Substitutions in a nanobody against a DUF2249 domain

The target, a DUF2249 domain-containing protein from Betaproteobacteria: MNATTIDRIVVPTVPREQRHATIFARFDALAVGGAFEILNDHDPMPLYFQFDQLRAGQFTWDYLQRGPEEFLVRIGRTRAGAAAGAVENCGDDSTSGCACSGT

The starting nanobody: QVQLQQSGGGLVQAGGSLRLSCAASGRTLDTYFTGWFRQAPGKEREFVGGISWGGGSPTYADSVRGRFTISRDDAKATVYLQMNSLKPEDTAVYYCATIRTSSSGTVTPGNIIWGQGTQVTVSS

Modelled complex:
């Protein structure tokens, strides 16, 4: 069974000031390997740059539809942030594996 | 392949105007999006506005909406940020960034080209 179900946020239906927080909260709730979609009436590329700044190396970004009227993007999670889920605990270093989580 | 050269910054009094330029040295046929960003000392970089070749009007951050305008000149491969009614809180280093189109629709950091940054200082 899939660990997560692909889910879609229709961005224009979310109040403007809540859009980024809503999207980042949904991303942070994904398991590694999970993904969700955003559907927007204009190019959401500005959000890509926020992900690149705030979640670098942790996400994927794939346009499924590139306008002109609707933009559909799939955002996937490829690794946990600090504490988002048990890093393999690693955790920091120790272990194992986990020494791999560098800083 | 594409490189970005920024110009147009400087010192200006509050209420004044500046126009920033972001010129690509290669052809922009495969450029998909150009955005403007700024970072004030001690603060996170924030989005200012951007324009897509894929369609639609430019978009703007709320803090600059109505005061800043983005346009482009395809013949010069240049995107402009016209900044009017400048305030001291607009003081920052301004960066442009552009993204090249990928046939797969996938965007990675290797698709992003950043300009070198230009200082804008608004004195009161």
């Amino acid at each position: 069974m899939n660990a997560t179900t692909i889910d879609r946020i229709v961005v224009p239906t979310v109040p403007r000031e809540q859009r980024h927080a809503t999207i980042f909260a949904r991303f942070d709730a994904l398991a590694v390997g999970g993904a969700f979609e955003i559907l927007n009436d204009h190019d959401p590329m500005p959000l890509y740059f926020q992900f690149d700044q705030l979640r670098a190396g942790q996400f994927t970004w794939d346009y499924l539809q590139r306008g002109p009227e609707e933009f559909l993007v799939r955002i996937g999670r490829t690794r946990a942030g600090a504490a988002a889920g048990a890093v393999e605990n690693c955790g920091d270093d120790s272990t194992s594996g986990c020494a791999c989580s560098g800083t | 392949q594409v490189q970005l050269q920024q110009s147009g910054g400087g010192l200006v009094q509050a209420g004044g105007s500046l126009r920033l330029s972001c010129a690509a040295s290669g052809r922009t046929l495969d450029t998909y999006f150009t955005g403007w960003f700024r970072q004030a000392p001690g603060k996170e970089r924030e989005f200012v506005g951007g324009i897509s070749w894929g369609g639609g009007s430019p978009t703007y951050a709320d803090s600059v909406r109505g005061r800043f305008t983005i346009s482009r000149d395809d013949a010069k491969a240049t995107v402009y940020l016209q900044m009017n009614s400048l305030k001291p809180e607009d003081t920052a280093v301004y960066y442009c960034a552009t993204i090249r189109t990928s046939s797969s629709g996938t965007v990675t950091p290797g698709n992003i080209i950043w300009g070198q940054g230009t200082q804008v200082t608004v004195s009161s």

The site spans a target helix bearing Met45, Pro46, Tyr48, Phe49, Asp52 and Gln53, the adjacent loop residue Asp43, and strand residues including Phe59, Trp61, Asp62, Tyr63, Arg66 and Phe71. All structures and binding outcomes here are computed, and none comes from an experiment.

Numbering is sequential along each chain, not an antibody scheme. Substitutions are always in the binder, and each variant is compared with the reference, the best design so far.

Problem: What do p.Tyr32Ile and p.Phe33Leu do in CDR1?

Solution: Predicted affinity decreases. Ile32 keeps Tyr32's packing on target Tyr63 and Arg66, but loses Met45 and cannot hydrogen-bond to Asp43. Leu33 reaches target Met45 but no longer Phe49. The starting design remains the reference.

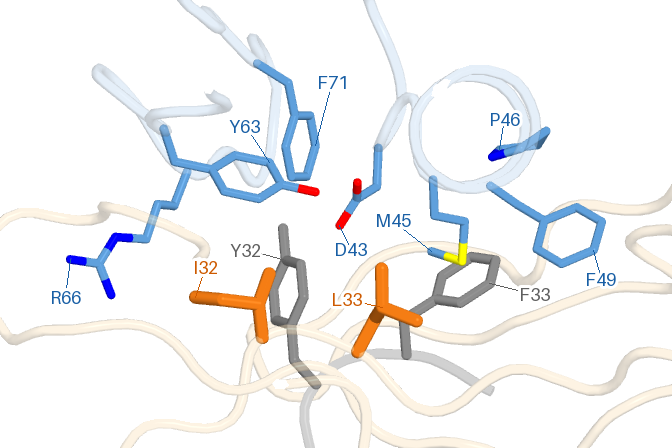
p.Tyr32Ile and p.Phe33Leu near target Asp43, Met45 and Phe49, with old side chains gray, new ones orange and target residues blue. Only one of the repeated predictions is pictured each time, with dashes for its possible hydrogen bonds; a bond that most other predictions lack is treated as absent in the text.

Problem: How does p.Phe33Val fare with p.Ser103Ala in CDR3?

Solution: The predicted effect is negative. Val33 loses target Phe49, and neighboring Tyr32 loses its Asp43 hydrogen bond and some packing. Ser103 only grazed target Arg66, so the disturbance in CDR1 is the likelier cause.

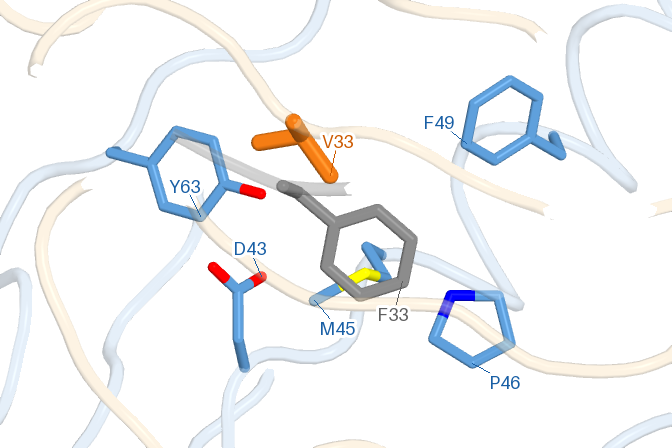
p.Phe33Val near target Met45 and Phe49.

Problem: What follows from p.Phe33Tyr with p.Ile99Val in CDR3?

Solution: Predicted affinity increases, and this becomes the reference. The smaller Val99 still covers target Met45 and Phe49, while Tyr33 keeps Met45 but loses Phe49. These contacts do not explain the gain.

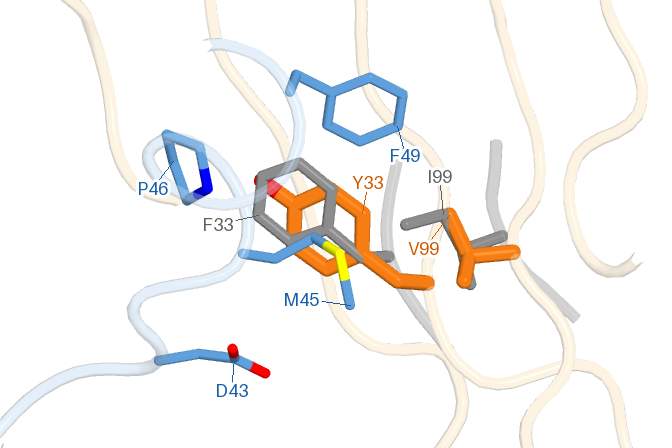
p.Phe33Tyr and p.Ile99Val beside target Met45 and Phe49.

Problem: What about p.Tyr33His with p.Ser102Asp?

Solution: This is expected to be a much weaker binder. His33 still meets target Met45, and Asp102, like the serine, only brushes Arg66. However, the nanobody shifts, and its framework Glu44 loses a hydrogen bond to target Gln53. The smaller, more polar histidine may suit this hydrophobic patch poorly.

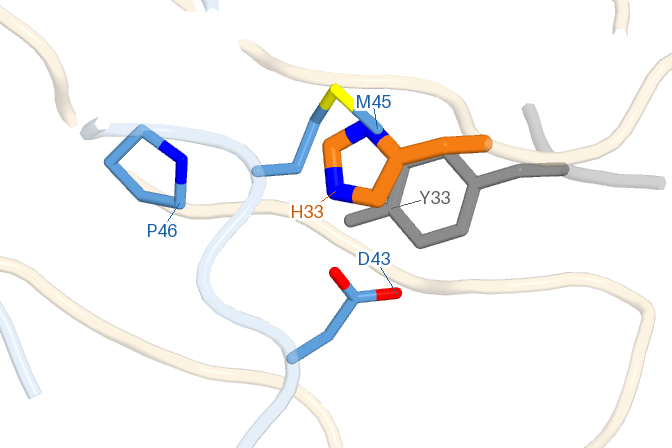
p.Tyr33His near target Asp43, Met45 and Pro46.

Problem: How do p.Thr106Ser and p.Ile112Asp affect CDR3?

Solution: Predicted affinity is essentially unchanged, so the reference stays. Ser106 preserves the hydrogen bond to target Asp62. Asp112 trades packing on target Phe49 for a hydrogen bond to Tyr48, but lies near the like charge of Asp52. Gains and costs may cancel.

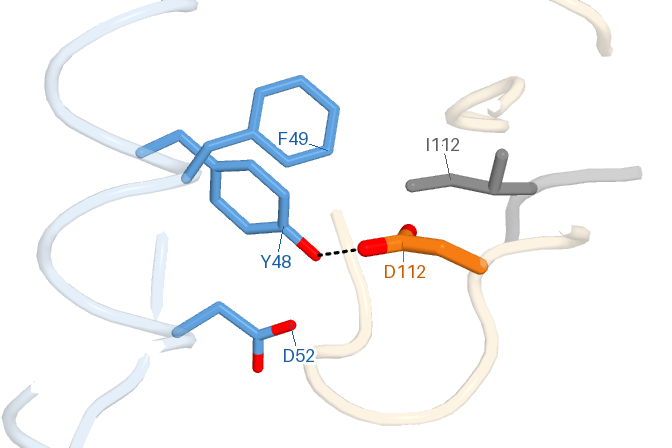
p.Ile112Asp among target Tyr48, Phe49 and Asp52.

Problem: What happens with p.Tyr33Phe and p.Val99Leu?

Solution: The variant is far inferior by the score. Phe33 spreads beyond target Met45 to Asp43, Pro46 and Phe49, yet Leu99 loses Phe49 and binder Tyr32 detaches from Asp43. Leucine's different branching may fit less well than valine's.

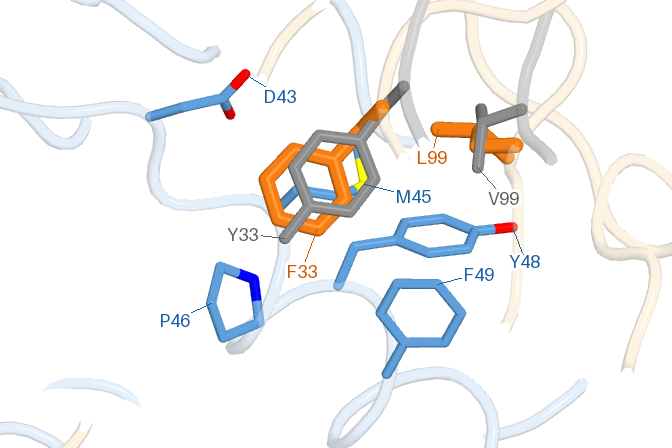
p.Tyr33Phe and p.Val99Leu around target Met45 and Phe49.

Problem: What comes of p.Ser52Arg in CDR2 with p.Thr101Ile in CDR3?

Solution: The predicted effect is positive, and both are carried forward. Where serine only skimmed target Asp43, the long, positive Arg52 forms a salt bridge and also lies against Phe71. Ile101 exchanges threonine's hydrogen bond to target Arg66 for packing on Arg66 and Tyr63. Either could contribute.

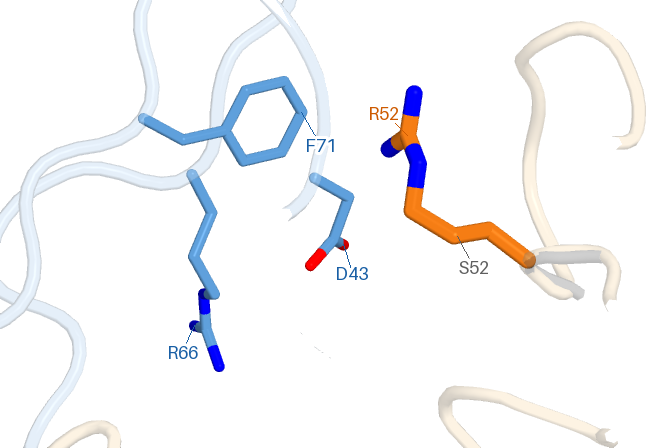
p.Ser52Arg near target Asp43 and Phe71, with the old binder laid onto the new pose.

Problem: How does p.Gly55Asp in CDR2 combine with p.Ile112Asp?

Solution: A stronger binder is expected, and it becomes the reference. Position 55 has no lasting target contact before or after. Asp112 again gives up target Phe49 and hydrogen-bonds to Tyr48, while binder Tyr33 gains Phe49 and Pro109 gains Phe59. Since p.Ile112Asp earlier appeared in a neutral pair, it cannot take the credit alone.

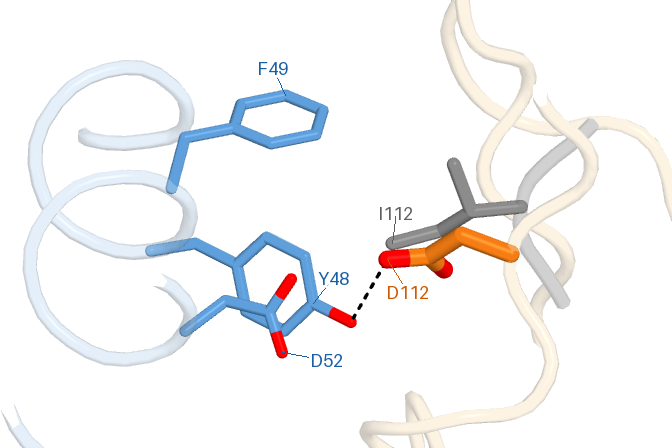
p.Ile112Asp beside target Tyr48, Phe49 and Asp52.

Problem: What is the effect of p.Arg52Ser with p.Pro109Ala?

Solution: Predicted affinity decreases sharply. Ser52 hydrogen-bonds to target Asp43, but the salt bridge and Phe71 packing disappear. Ala109 still touches target Phe59, though it lacks proline's rigidity. The pose moves, and binder Glu44 releases target Gln53.

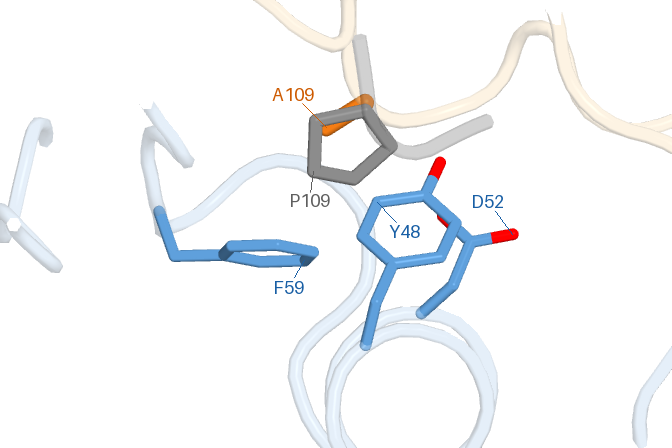
p.Pro109Ala near target Phe59, with the old binder laid onto the new pose.

Problem: What do p.Pro109Phe and p.Asp112Gly bring to CDR3?

Solution: The predicted effect is strongly negative. Phe109 leaves target Phe59, and Gly112 has no side chain to hold Tyr48. Binder Trp114 gains a hydrogen bond to target Asp52, but Glu44 loses its bond to Gln53. Removing proline and adding glycine may loosen the loop.

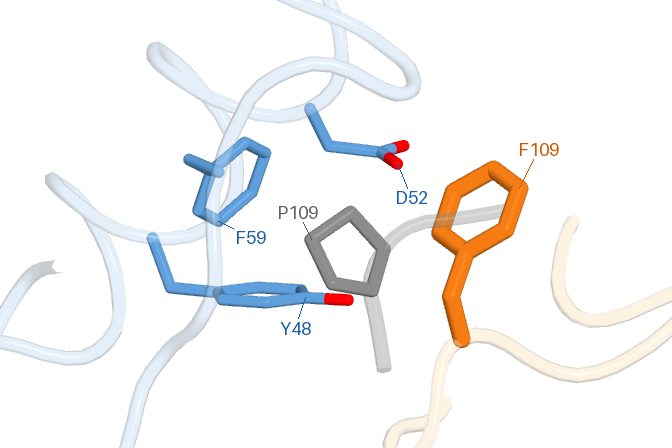
p.Pro109Phe near target Tyr48, Asp52 and Phe59.

Problem: How does p.Ile101Lys perform with p.Asp112Thr?

Solution: A far weaker binder is expected. Lys101 abandons target Tyr63 and Arg66, perhaps repelled by the arginine. Thr112 swaps target Tyr48 for Phe49 and a hydrogen bond to Asp52. The binder repositions, breaking hydrogen bonds from its Gly105 to target Tyr63 and its Glu44 to target Gln53.

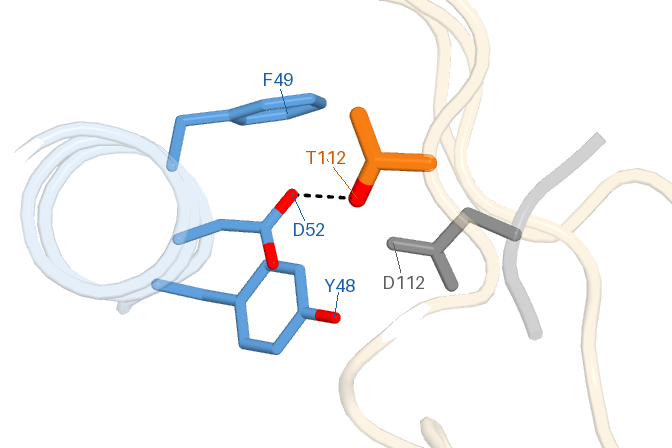
p.Asp112Thr among target Tyr48, Phe49 and Asp52.

Problem: What results from p.Tyr32Glu with p.Arg52Ser?

Solution: Predicted affinity falls steeply. Glu32 retains none of tyrosine's contacts, plausibly because it lacks the ring and shares the charge of target Asp43. Ser52 offers only a hydrogen bond in place of the salt bridge. The altered pose also brings binder Arg65 near the like-charged target Arg16.

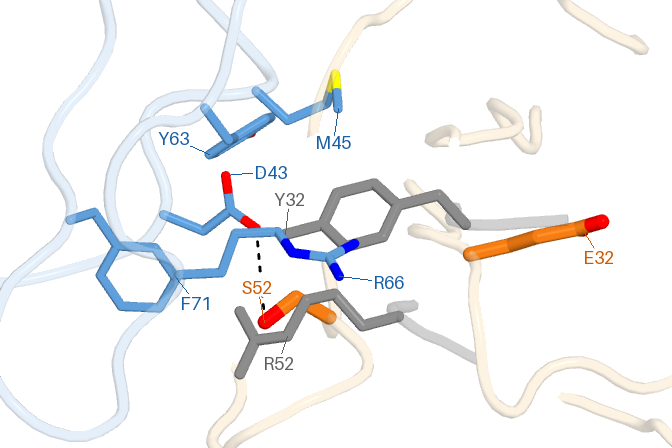
p.Tyr32Glu and p.Arg52Ser around target Asp43, Tyr63 and Phe71.

Problem: What do p.Ala97Ser and p.Val99Pro do at the start of CDR3?

Solution: The variant is inferior by the score. Pro99 adds target Tyr48 to Met45 and Phe49, but the polar Ser97 scarcely reaches Phe49, where alanine packed. The pose shifts, and binder Trp114 also leaves Phe49. Poorer burial of that ring may outweigh the new contacts.

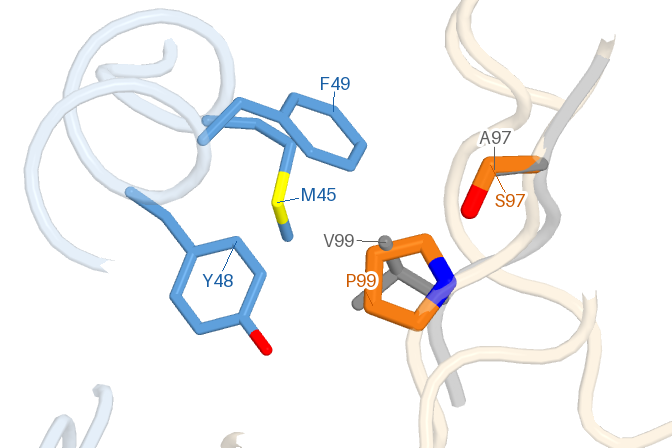
p.Ala97Ser and p.Val99Pro near target Phe49, with the old binder laid onto the new pose.

Problem: What about p.Tyr33Ile with p.Asp112Phe?

Solution: The predicted effect is heavily negative. The substitutions remove a ring that rested on target Met45 and Phe49, and a hydrogen bond to Tyr48. No reliable binding geometry emerges, so the new contacts cannot be read.

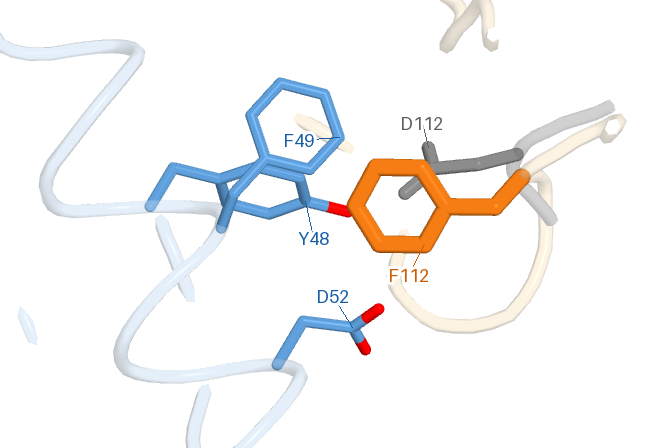
p.Asp112Phe near target Tyr48, Phe49 and Asp52, with the variant laid onto the reference pose.

Problem: How do p.Tyr33Leu and p.Arg52Tyr fare together?

Solution: Expected binding is much weaker. Leu33 keeps target Met45 but loses Phe49, and the uncharged Tyr52 hardly meets Asp43. As the nanobody moves, its Tyr32 also loses target Asp43 and Met45.

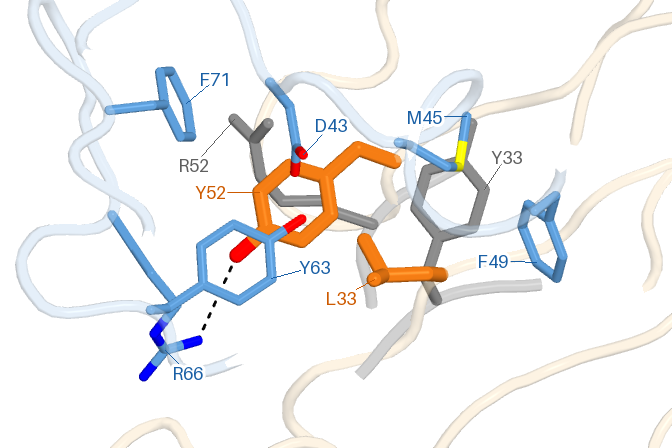
p.Tyr33Leu and p.Arg52Tyr around target Asp43, Met45 and Phe49.

Problem: What follows from p.Gly105Phe with p.Asp112Ile?

Solution: Predicted affinity decreases greatly. Phe105 keeps the backbone hydrogen bond to target Tyr63 and packs on Arg66, which binder Ile101 loses, suggesting competition for space. Ile112 regains target Phe49 but cannot hydrogen-bond to Tyr48, and binder Glu44 parts from target Gln53.

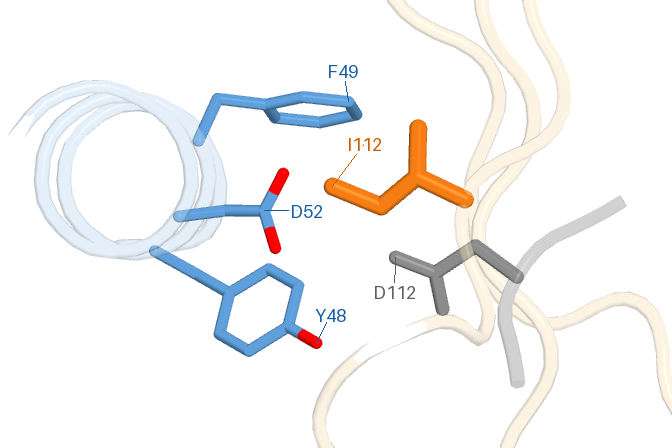
p.Asp112Ile among target Tyr48, Phe49 and Asp52.

The best design carries p.Phe33Tyr, p.Ser52Arg, p.Gly55Asp, p.Ile99Val, p.Thr101Ile and p.Ile112Asp. It is far superior to the start by the score, and its interface is predicted with confidence: QVQLQQSGGGLVQAGGSLRLSCAASGRTLDTYYTGWFRQAPGKEREFVGGIRWGDGSPTYADSVRGRFTISRDDAKATVYLQMNSLKPEDTAVYYCATVRISSSGTVTPGNDIWGQGTQVTVSS

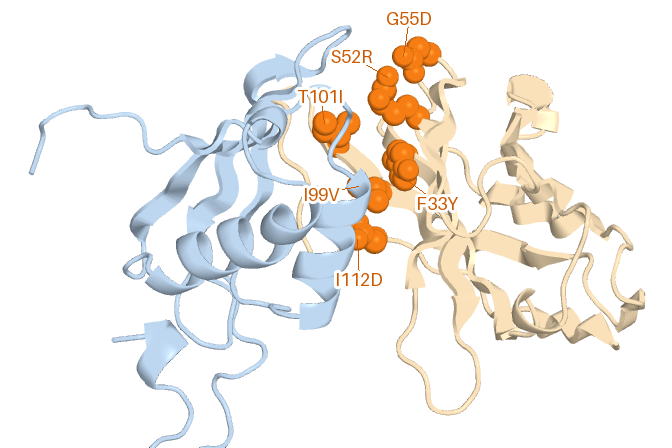
The final complex, with the target pale blue, the binder pale orange and the changed side chains as orange spheres.

What does this target want from a binder? Substitutions came in pairs, so individual preferences are inferences. The predictions favor hydrophobic cover for target Met45, Pro46 and Phe49, supplied by binder Tyr33, Phe37, Phe47, Trp114 and the compact Ala97 and Val99. Target Asp43 appears best served by a tyrosine hydroxyl at binder position 32 and an arginine at 52.

Along CDR3, the predictions favor nonpolar Ile101 against target Tyr63 and Arg66, with Gly105 and Val107 bonding to the strand backbone at Tyr63 and Trp61. They also favor a hydroxyl at binder position 106 for target Asp62, Pro109 on target Phe59, and Asp112 bonded to target Tyr48 despite the nearby Asp52.

The predictions disfavor smaller side chains at binder position 33, an acid at 32, lysine at 101, and bulky rings at 105, 109 or 112. Every variant that shifts the pose or breaks the hydrogen bond from binder Glu44 to target Gln53 is expected to bind more weakly, even when it gains contacts elsewhere.